# A minibinder against a PrcB C-terminal domain-containing protein

The target was a PrcB C-terminal domain-containing protein from Paracoccaceae, possibly represented by a single domain. Its site combined a long, loop-rich N-terminal stretch with neighbouring strands and loops. All complexes were predicted, and effects on binding were inferred from them rather than measured.

Target sequence: MRHGPLILGCLLGLAGCSYEIPDFLGREGAGTGAYQLRPDPPPEPVAIPLRDAVVDQGLYGLILRVYGVAPTQGYYAGDLLAENGGEPDAAGVLAYQLVAVPPDVVEAVGPTRTREIEAALFIPALALKKVKTVRITGADQVRTLRLP

Starting binder: MSYEVLSVFVQYVPSRNEYYILLYVLDEEGRAYRVEVSYDLDTGVFYLEKARRLSDGEKEWVLRSRR

The 67-residue binder presented four strands and a helix. Each mutant was compared with the baseline, the best design up to that point. Swapped residues always belong to the binder, and the partners they touch to the target.

## The helix and the fourth strand

The first mutant had phenylalanine in place of Tyr3, tryptophan in place of Asp27 and glutamate in place of Trp61. Tyr3 had touched Tyr19, Ile21 and Phe24, Asp27 nothing consistently, and Trp61 Ile63, Arg65 and Ala120. The mutant outperformed the start in silico and became the baseline. In a shifted pose, Phe3 met Leu11, Trp27 covered Leu14 and Ile21, and Glu61 hydrogen-bonded to the backbone of Leu59 and Tyr60. New hydrophobic packing and polar anchoring may both have contributed.

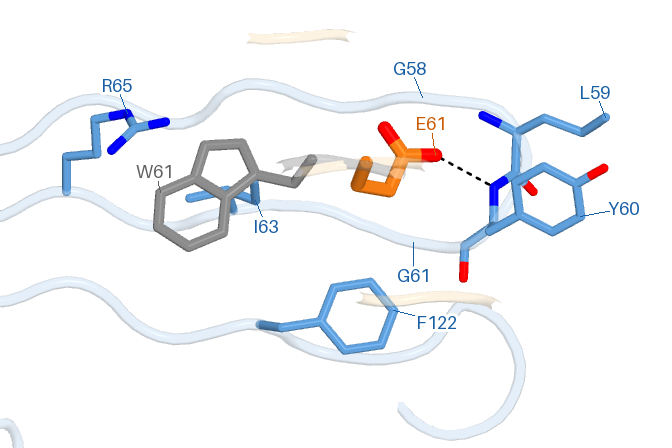
Glutamate in place of Trp61 near target Leu59, Tyr60 and Ile63, with the old side chain gray, the new orange and target residues blue. The close-ups each come from a single predicted structure, whose polar contacts are dashed; some don't hold up in repeat predictions, and the text doesn't count them.

Next came glutamate in place of Val10, glycine in place of Leu48 and aspartate in place of Gly57. Val10 had touched His3, Leu48 had packed against Phe24 and Tyr35, and Gly57 had grazed Tyr60 and Phe122. Computed binding went down. Glu10 and Asp57 retained those neighbours, but Gly48 kept only its backbone hydrogen bond to Gln36, suggesting that lost aromatic contact was costly.

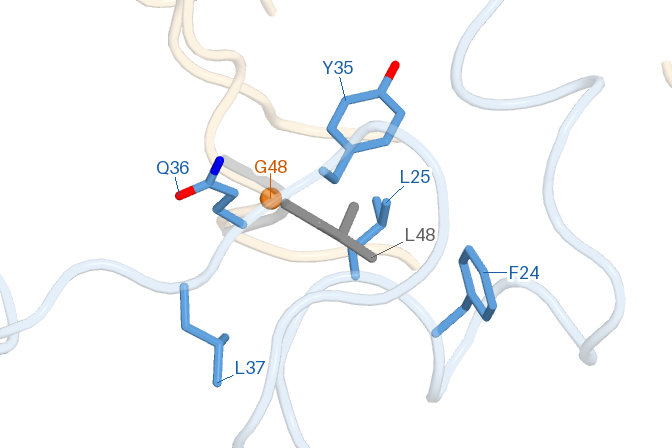
Glycine in place of Leu48, with target Phe24, Tyr35 and Gln36.

Alanine in place of Phe9 was combined with arginine in place of Val45 and valine in place of Ala51. Val45 had rested on Gln36, while Phe9 and Ala51 only brushed Glu118 and Ile21, respectively. The combination was predicted to be severely damaging. No reliable complex emerged, leaving the cause unresolved.

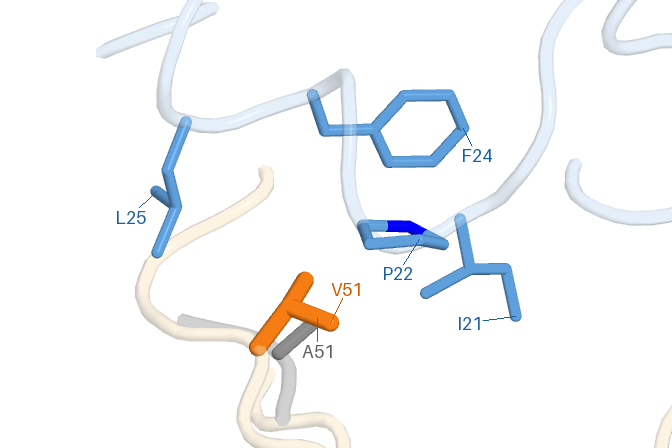
Valine in place of Ala51, with target Ile21 and Phe24.

Another mutant carried serine in place of Phe46, leucine in place of Tyr47 and valine in place of Glu58. Phe46 had contacted Gly9, Cys10 and Tyr35, Tyr47 had spanned Gln36 to Arg38, and Glu58 had met Phe122. It underperformed badly in silico and could not be placed with confidence. Removing adjacent rings plausibly undermined the strand that paired with target Gln36.

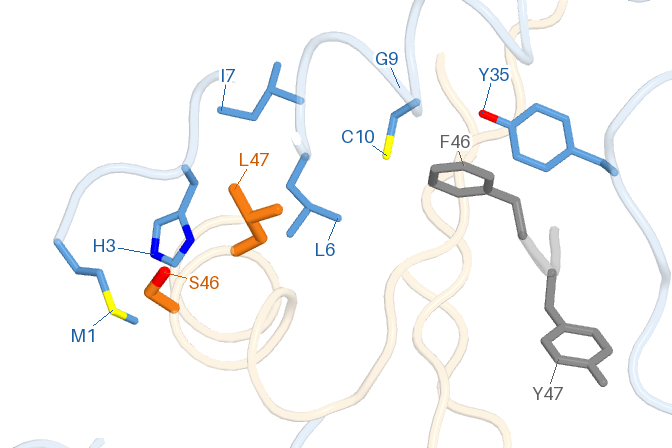
Serine in place of Phe46 and leucine in place of Tyr47, overlaid on the baseline pose near target Gly9, Cys10 and Tyr35.

Val13 had packed against Tyr76, Ala51 lay lightly against Ile21, and Arg64 formed a salt bridge with Asp56. With alanine in place of Val13 and glutamine in place of both Ala51 and Arg64, computed binding fell sharply. The pose became uncertain. Lost packing or charge pairing could explain this, as could crowding at position 51, which had again been enlarged.

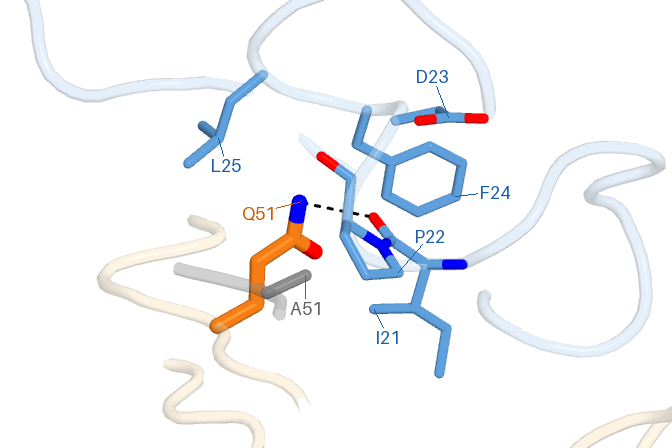
Glutamine in place of Ala51, with target Ile21 through Leu25.

Valine in place of Phe3, histidine in place of Glu49 and glutamate in place of Ser65 altered a contact with Leu11, a salt bridge with Arg38 and a hydrogen bond with Arg65, respectively. The mutant was predicted to bind much more weakly, with no dependable pose. Histidine lacks the negative charge that complemented target Arg38, one possible cause.

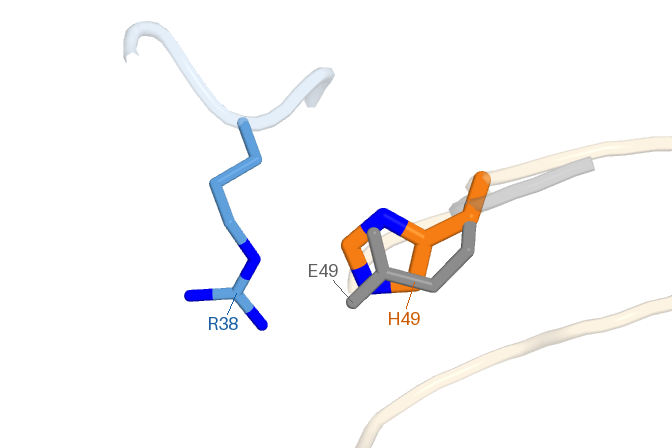
Histidine in place of Glu49, overlaid on the baseline pose beside target Arg38.

The following mutant had histidine in place of Arg31, threonine in place of Val45 and proline in place of Val62. Val45 had met Gln36, whereas Arg31 and Val62 skimmed Glu20 and Ile63. These swaps were predicted to diminish binding. Thr45 still reached Gln36, but His31 and Pro62 had no stable partners, and the pose moved. Several helix contacts disappeared, consistent with proline distorting the helical backbone.

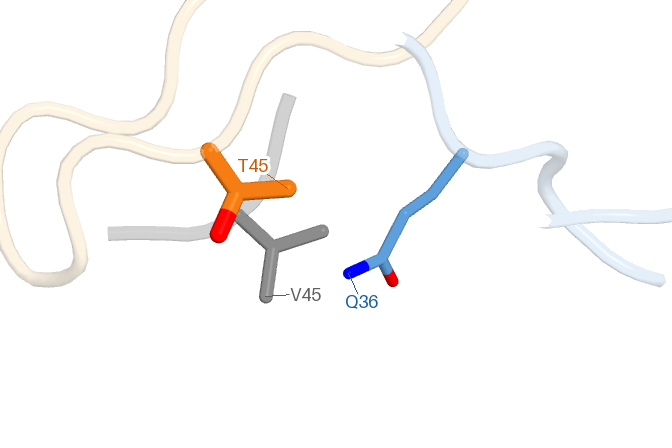
Threonine in place of Val45, beside target Gln36.

## The first two strands and their surroundings

Pro14 had touched Glu107, binder Tyr19 had touched Leu6, and Tyr47 lay along Gln36 to Arg38. Valine in place of Pro14, asparagine in place of Tyr19 and aspartate in place of Tyr47 were together predicted to be highly damaging. No convincing arrangement was found. As with the earlier leucine, losing the broad ring at position 47 may have mattered.

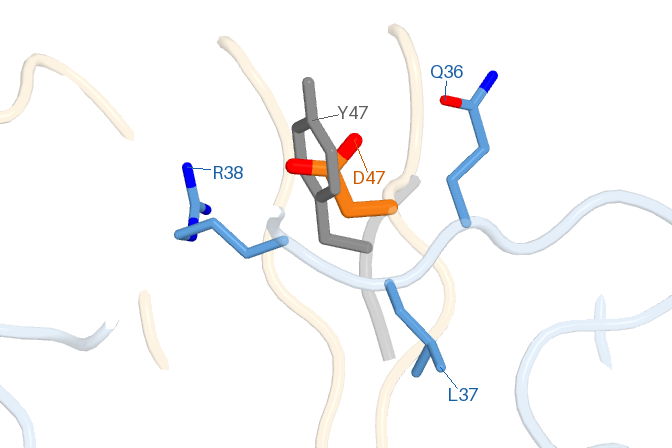
Aspartate in place of Tyr47, overlaid on the baseline pose with target Gln36, Leu37 and Arg38.

Leucine in place of Val10 accompanied tyrosine in place of Arg16 and aspartate in place of Glu58. Val10 had contacted His3 and Glu58 Phe122, while Arg16 paired with Asp104 despite lying near the like-charged Arg38. Computed binding dropped steeply, and the binder had no well-defined position. Breaking the salt bridge or shortening residue 58 might have been responsible.

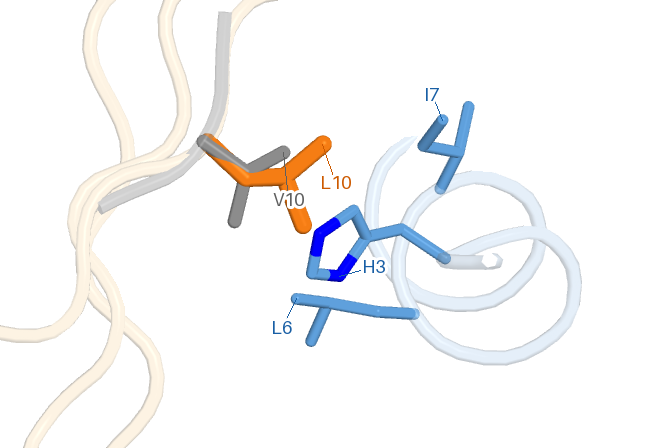
Leucine in place of Val10, overlaid on the baseline pose near target His3, Leu6 and Ile7.

Arginine in place of Ser2, aspartate in place of Tyr19 and glutamine in place of Leu22 were then tested. Only Tyr19 had a persistent partner, Leu6. This mutant was predicted to bind far more tightly and became the baseline. The pose shifted, Gln22 hydrogen-bonded to the Gly78 backbone, and binder Lys50 gained a salt bridge with Asp79. Arg2 and Asp19 made no lasting contact. An amide can satisfy exposed backbone as leucine cannot, making Gln22 a plausible, though unisolated, contributor.

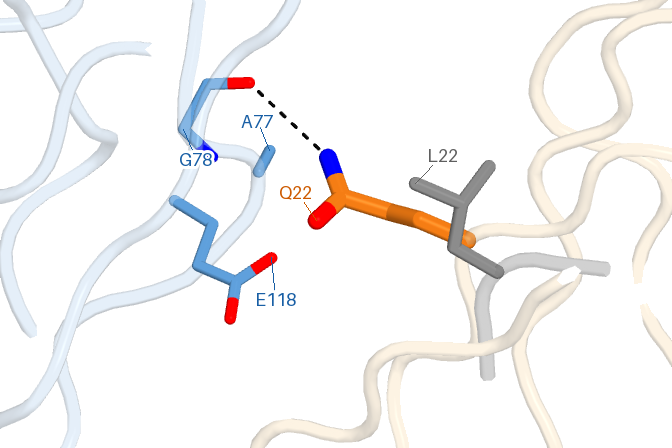
Glutamine in place of Leu22, with target Ala77, Gly78 and Glu118.

A further mutant had methionine in place of Val10, phenylalanine in place of Leu23 and glutamine in place of Arg64. Val10 now lacked a regular partner, Leu23 grazed Ile21, and Arg64 still bonded to Asp56. It underperformed markedly in silico. The binder shifted and none of the new residues held a contact, with the lost Asp56 salt bridge again a likely factor.

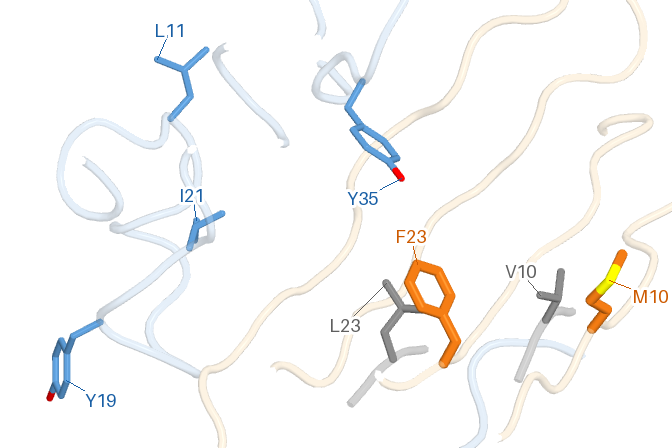
Methionine in place of Val10 and phenylalanine in place of Leu23, near target Leu11, Tyr19, Ile21 and Tyr35.

## The rim and the sheet face

Phenylalanine in place of Tyr12 was joined by lysine in place of Leu41 and methionine in place of Val62. Tyr12 and Val62 had just reached Gly74 and Ile63, and Leu41 had no consistent partner. The swaps were predicted to boost binding and were carried into the baseline. Phe12 and Lys41 changed little at the interface, but Met62 packed against Ile63 and binder Phe46 gained contact with Pro22. Methionine's greater reach and compatibility with helices probably helped.

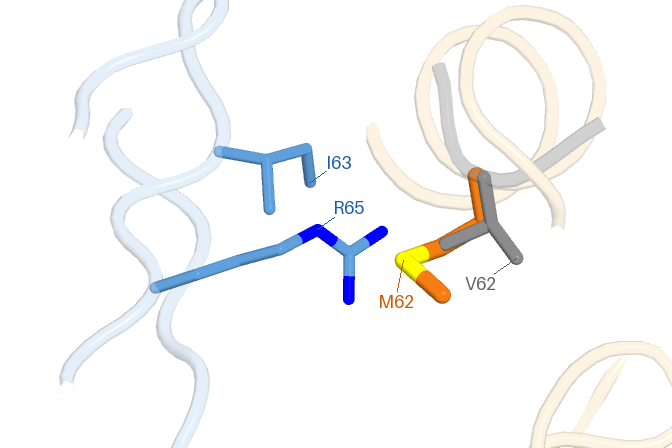
Methionine in place of Val62, with target Ile63 and Arg65.

Tyr20 lay against Tyr76 and Ala77, Leu23 now packed against Ile21, and Arg67 was free of steady contacts. With arginine in place of Tyr20 and lysine in place of both Leu23 and Arg67, the binder was predicted to bind far more weakly. No trustworthy pose remained, perhaps because charged groups suited these largely nonpolar patches poorly.

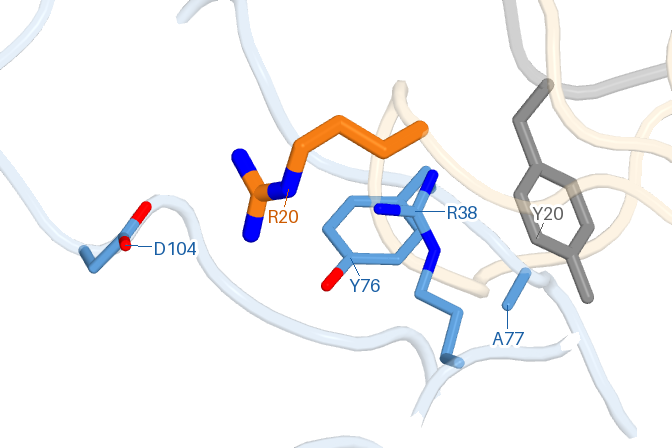
Arginine in place of Tyr20, overlaid on the baseline pose near target Arg38, Tyr76 and Ala77.

Next were asparagine in place of Phe9, glutamate in place of Gln22 and leucine in place of Arg67. Phe9 by now covered Glu116 to Glu118, Gln22 bonded to Gly78, and Arg67 remained unengaged. Computed binding declined. Although Leu67 reached Arg65, Asn9 only grazed Glu118 and Glu22 lost the hydrogen bond. Glutamate lacks the amide donor and may also have been repelled by target Glu118.

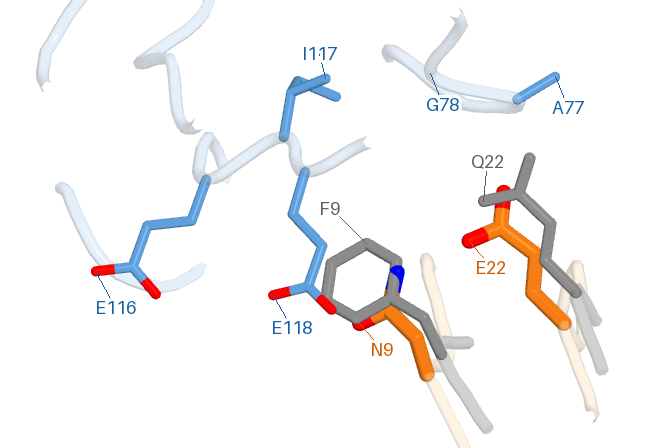
Asparagine in place of Phe9 and glutamate in place of Gln22, with target Gly78 and Glu116 through Glu118.

Lysine in place of Gln22, threonine in place of Glu61 and isoleucine in place of Arg64 changed residues bonded to Gly78, to Leu59 and Tyr60, and to Asp56, respectively. The set was predicted to diminish binding greatly. In an altered pose, Lys22 kept the Gly78 bond and paired with Glu118, but Thr61 and Ile64 made no hydrogen bonds. Releasing the helix's polar anchors apparently outweighed the new salt bridge.

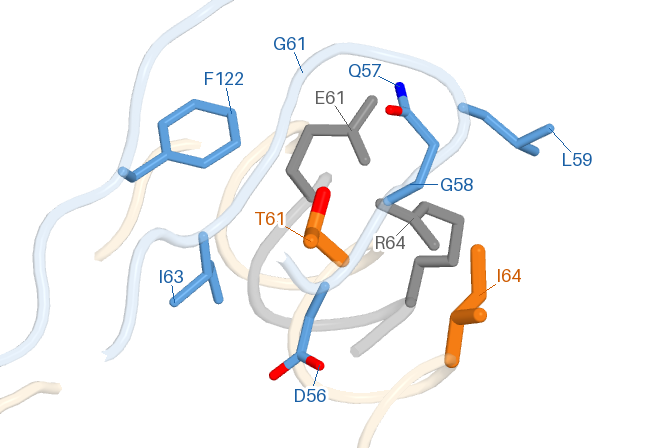
Threonine in place of Glu61 and isoleucine in place of Arg64, near target Asp56, Gly58, Leu59 and Ile63.

Arginine in place of Phe9, leucine in place of Val35 and tyrosine in place of Glu49 affected packing against Glu116 to Glu118, packing against Phe24 and the salt bridge with Arg38. This mutant underperformed in silico. Arg9 paired with Glu118 but lost the preceding residues, Leu35 scarcely reached Phe24, and Tyr49 hydrogen-bonded to Arg38. The new polar contacts seemingly did not repay the lost packing and charge pair.

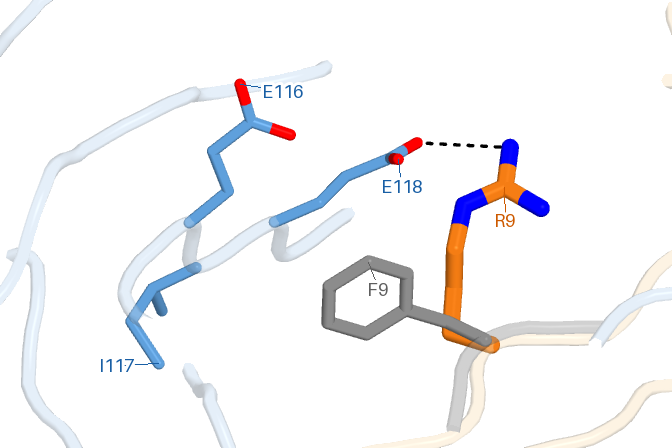
Arginine in place of Phe9, with target Glu116, Ile117 and Glu118.

Threonine in place of Val5, isoleucine in place of Val8 and aspartate in place of Val13 were also combined. Of these valines, only Val13 had a steady partner, Tyr76. Computed binding went down substantially. Thr5 stayed unengaged and Ile8 found Leu14, while Asp13 left Tyr76 and lay near Glu107. Lost packing, as with the earlier alanine, was probably compounded by charge repulsion.

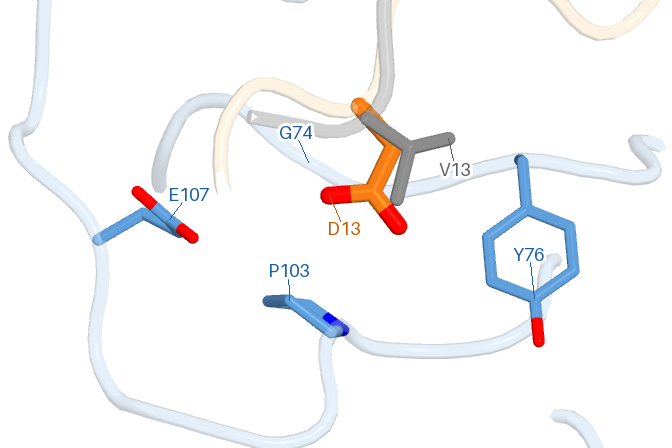
Aspartate in place of Val13, with target Tyr76 and Glu107.

## What the target wants from a binder

The best design combined the swaps at positions 3, 27 and 61, at 2, 19 and 22, and at 12, 41 and 62. It far outperformed the start in silico, with a confidently predicted interface.

Final binder: MRFEVLSVFVQFVPSRNEDYIQLYVLWEEGRAYRVEVSYDKDTGVFYLEKARRLSDGEKEEMLRSRR

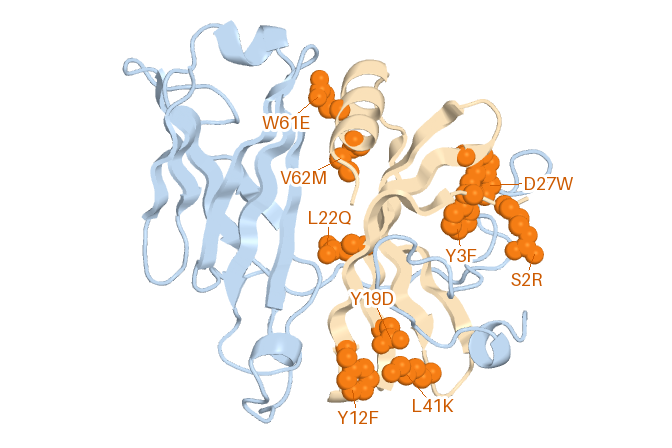
The final complex, with the target pale blue, the binder pale orange and side chains differing from the start as orange spheres.

Because swaps were always grouped, individual preferences remain inferences. The predictions favored a fourth strand paired with target Gln36, bearing aromatics at binder positions 46 and 47 and leucine at 48. They also favored nonpolar cover elsewhere: binder Trp27 and Val35 on target Phe24, Val13 and Tyr20 on target Tyr76, Phe9 across target Glu116 to Glu118, and Met62 on target Ile63.

Around this packing, the predictions favored a hydrogen-bond donor at binder position 22 for target Gly78, an acid at 49 for target Arg38, glutamate at 61 for the backbone of target Leu59 and Tyr60, and arginine at 64 for target Asp56. They disfavored mutants that stripped away these rings or anchors, put proline in the helix, enlarged Ala51, or brought acids close to target Glu107 or Glu118.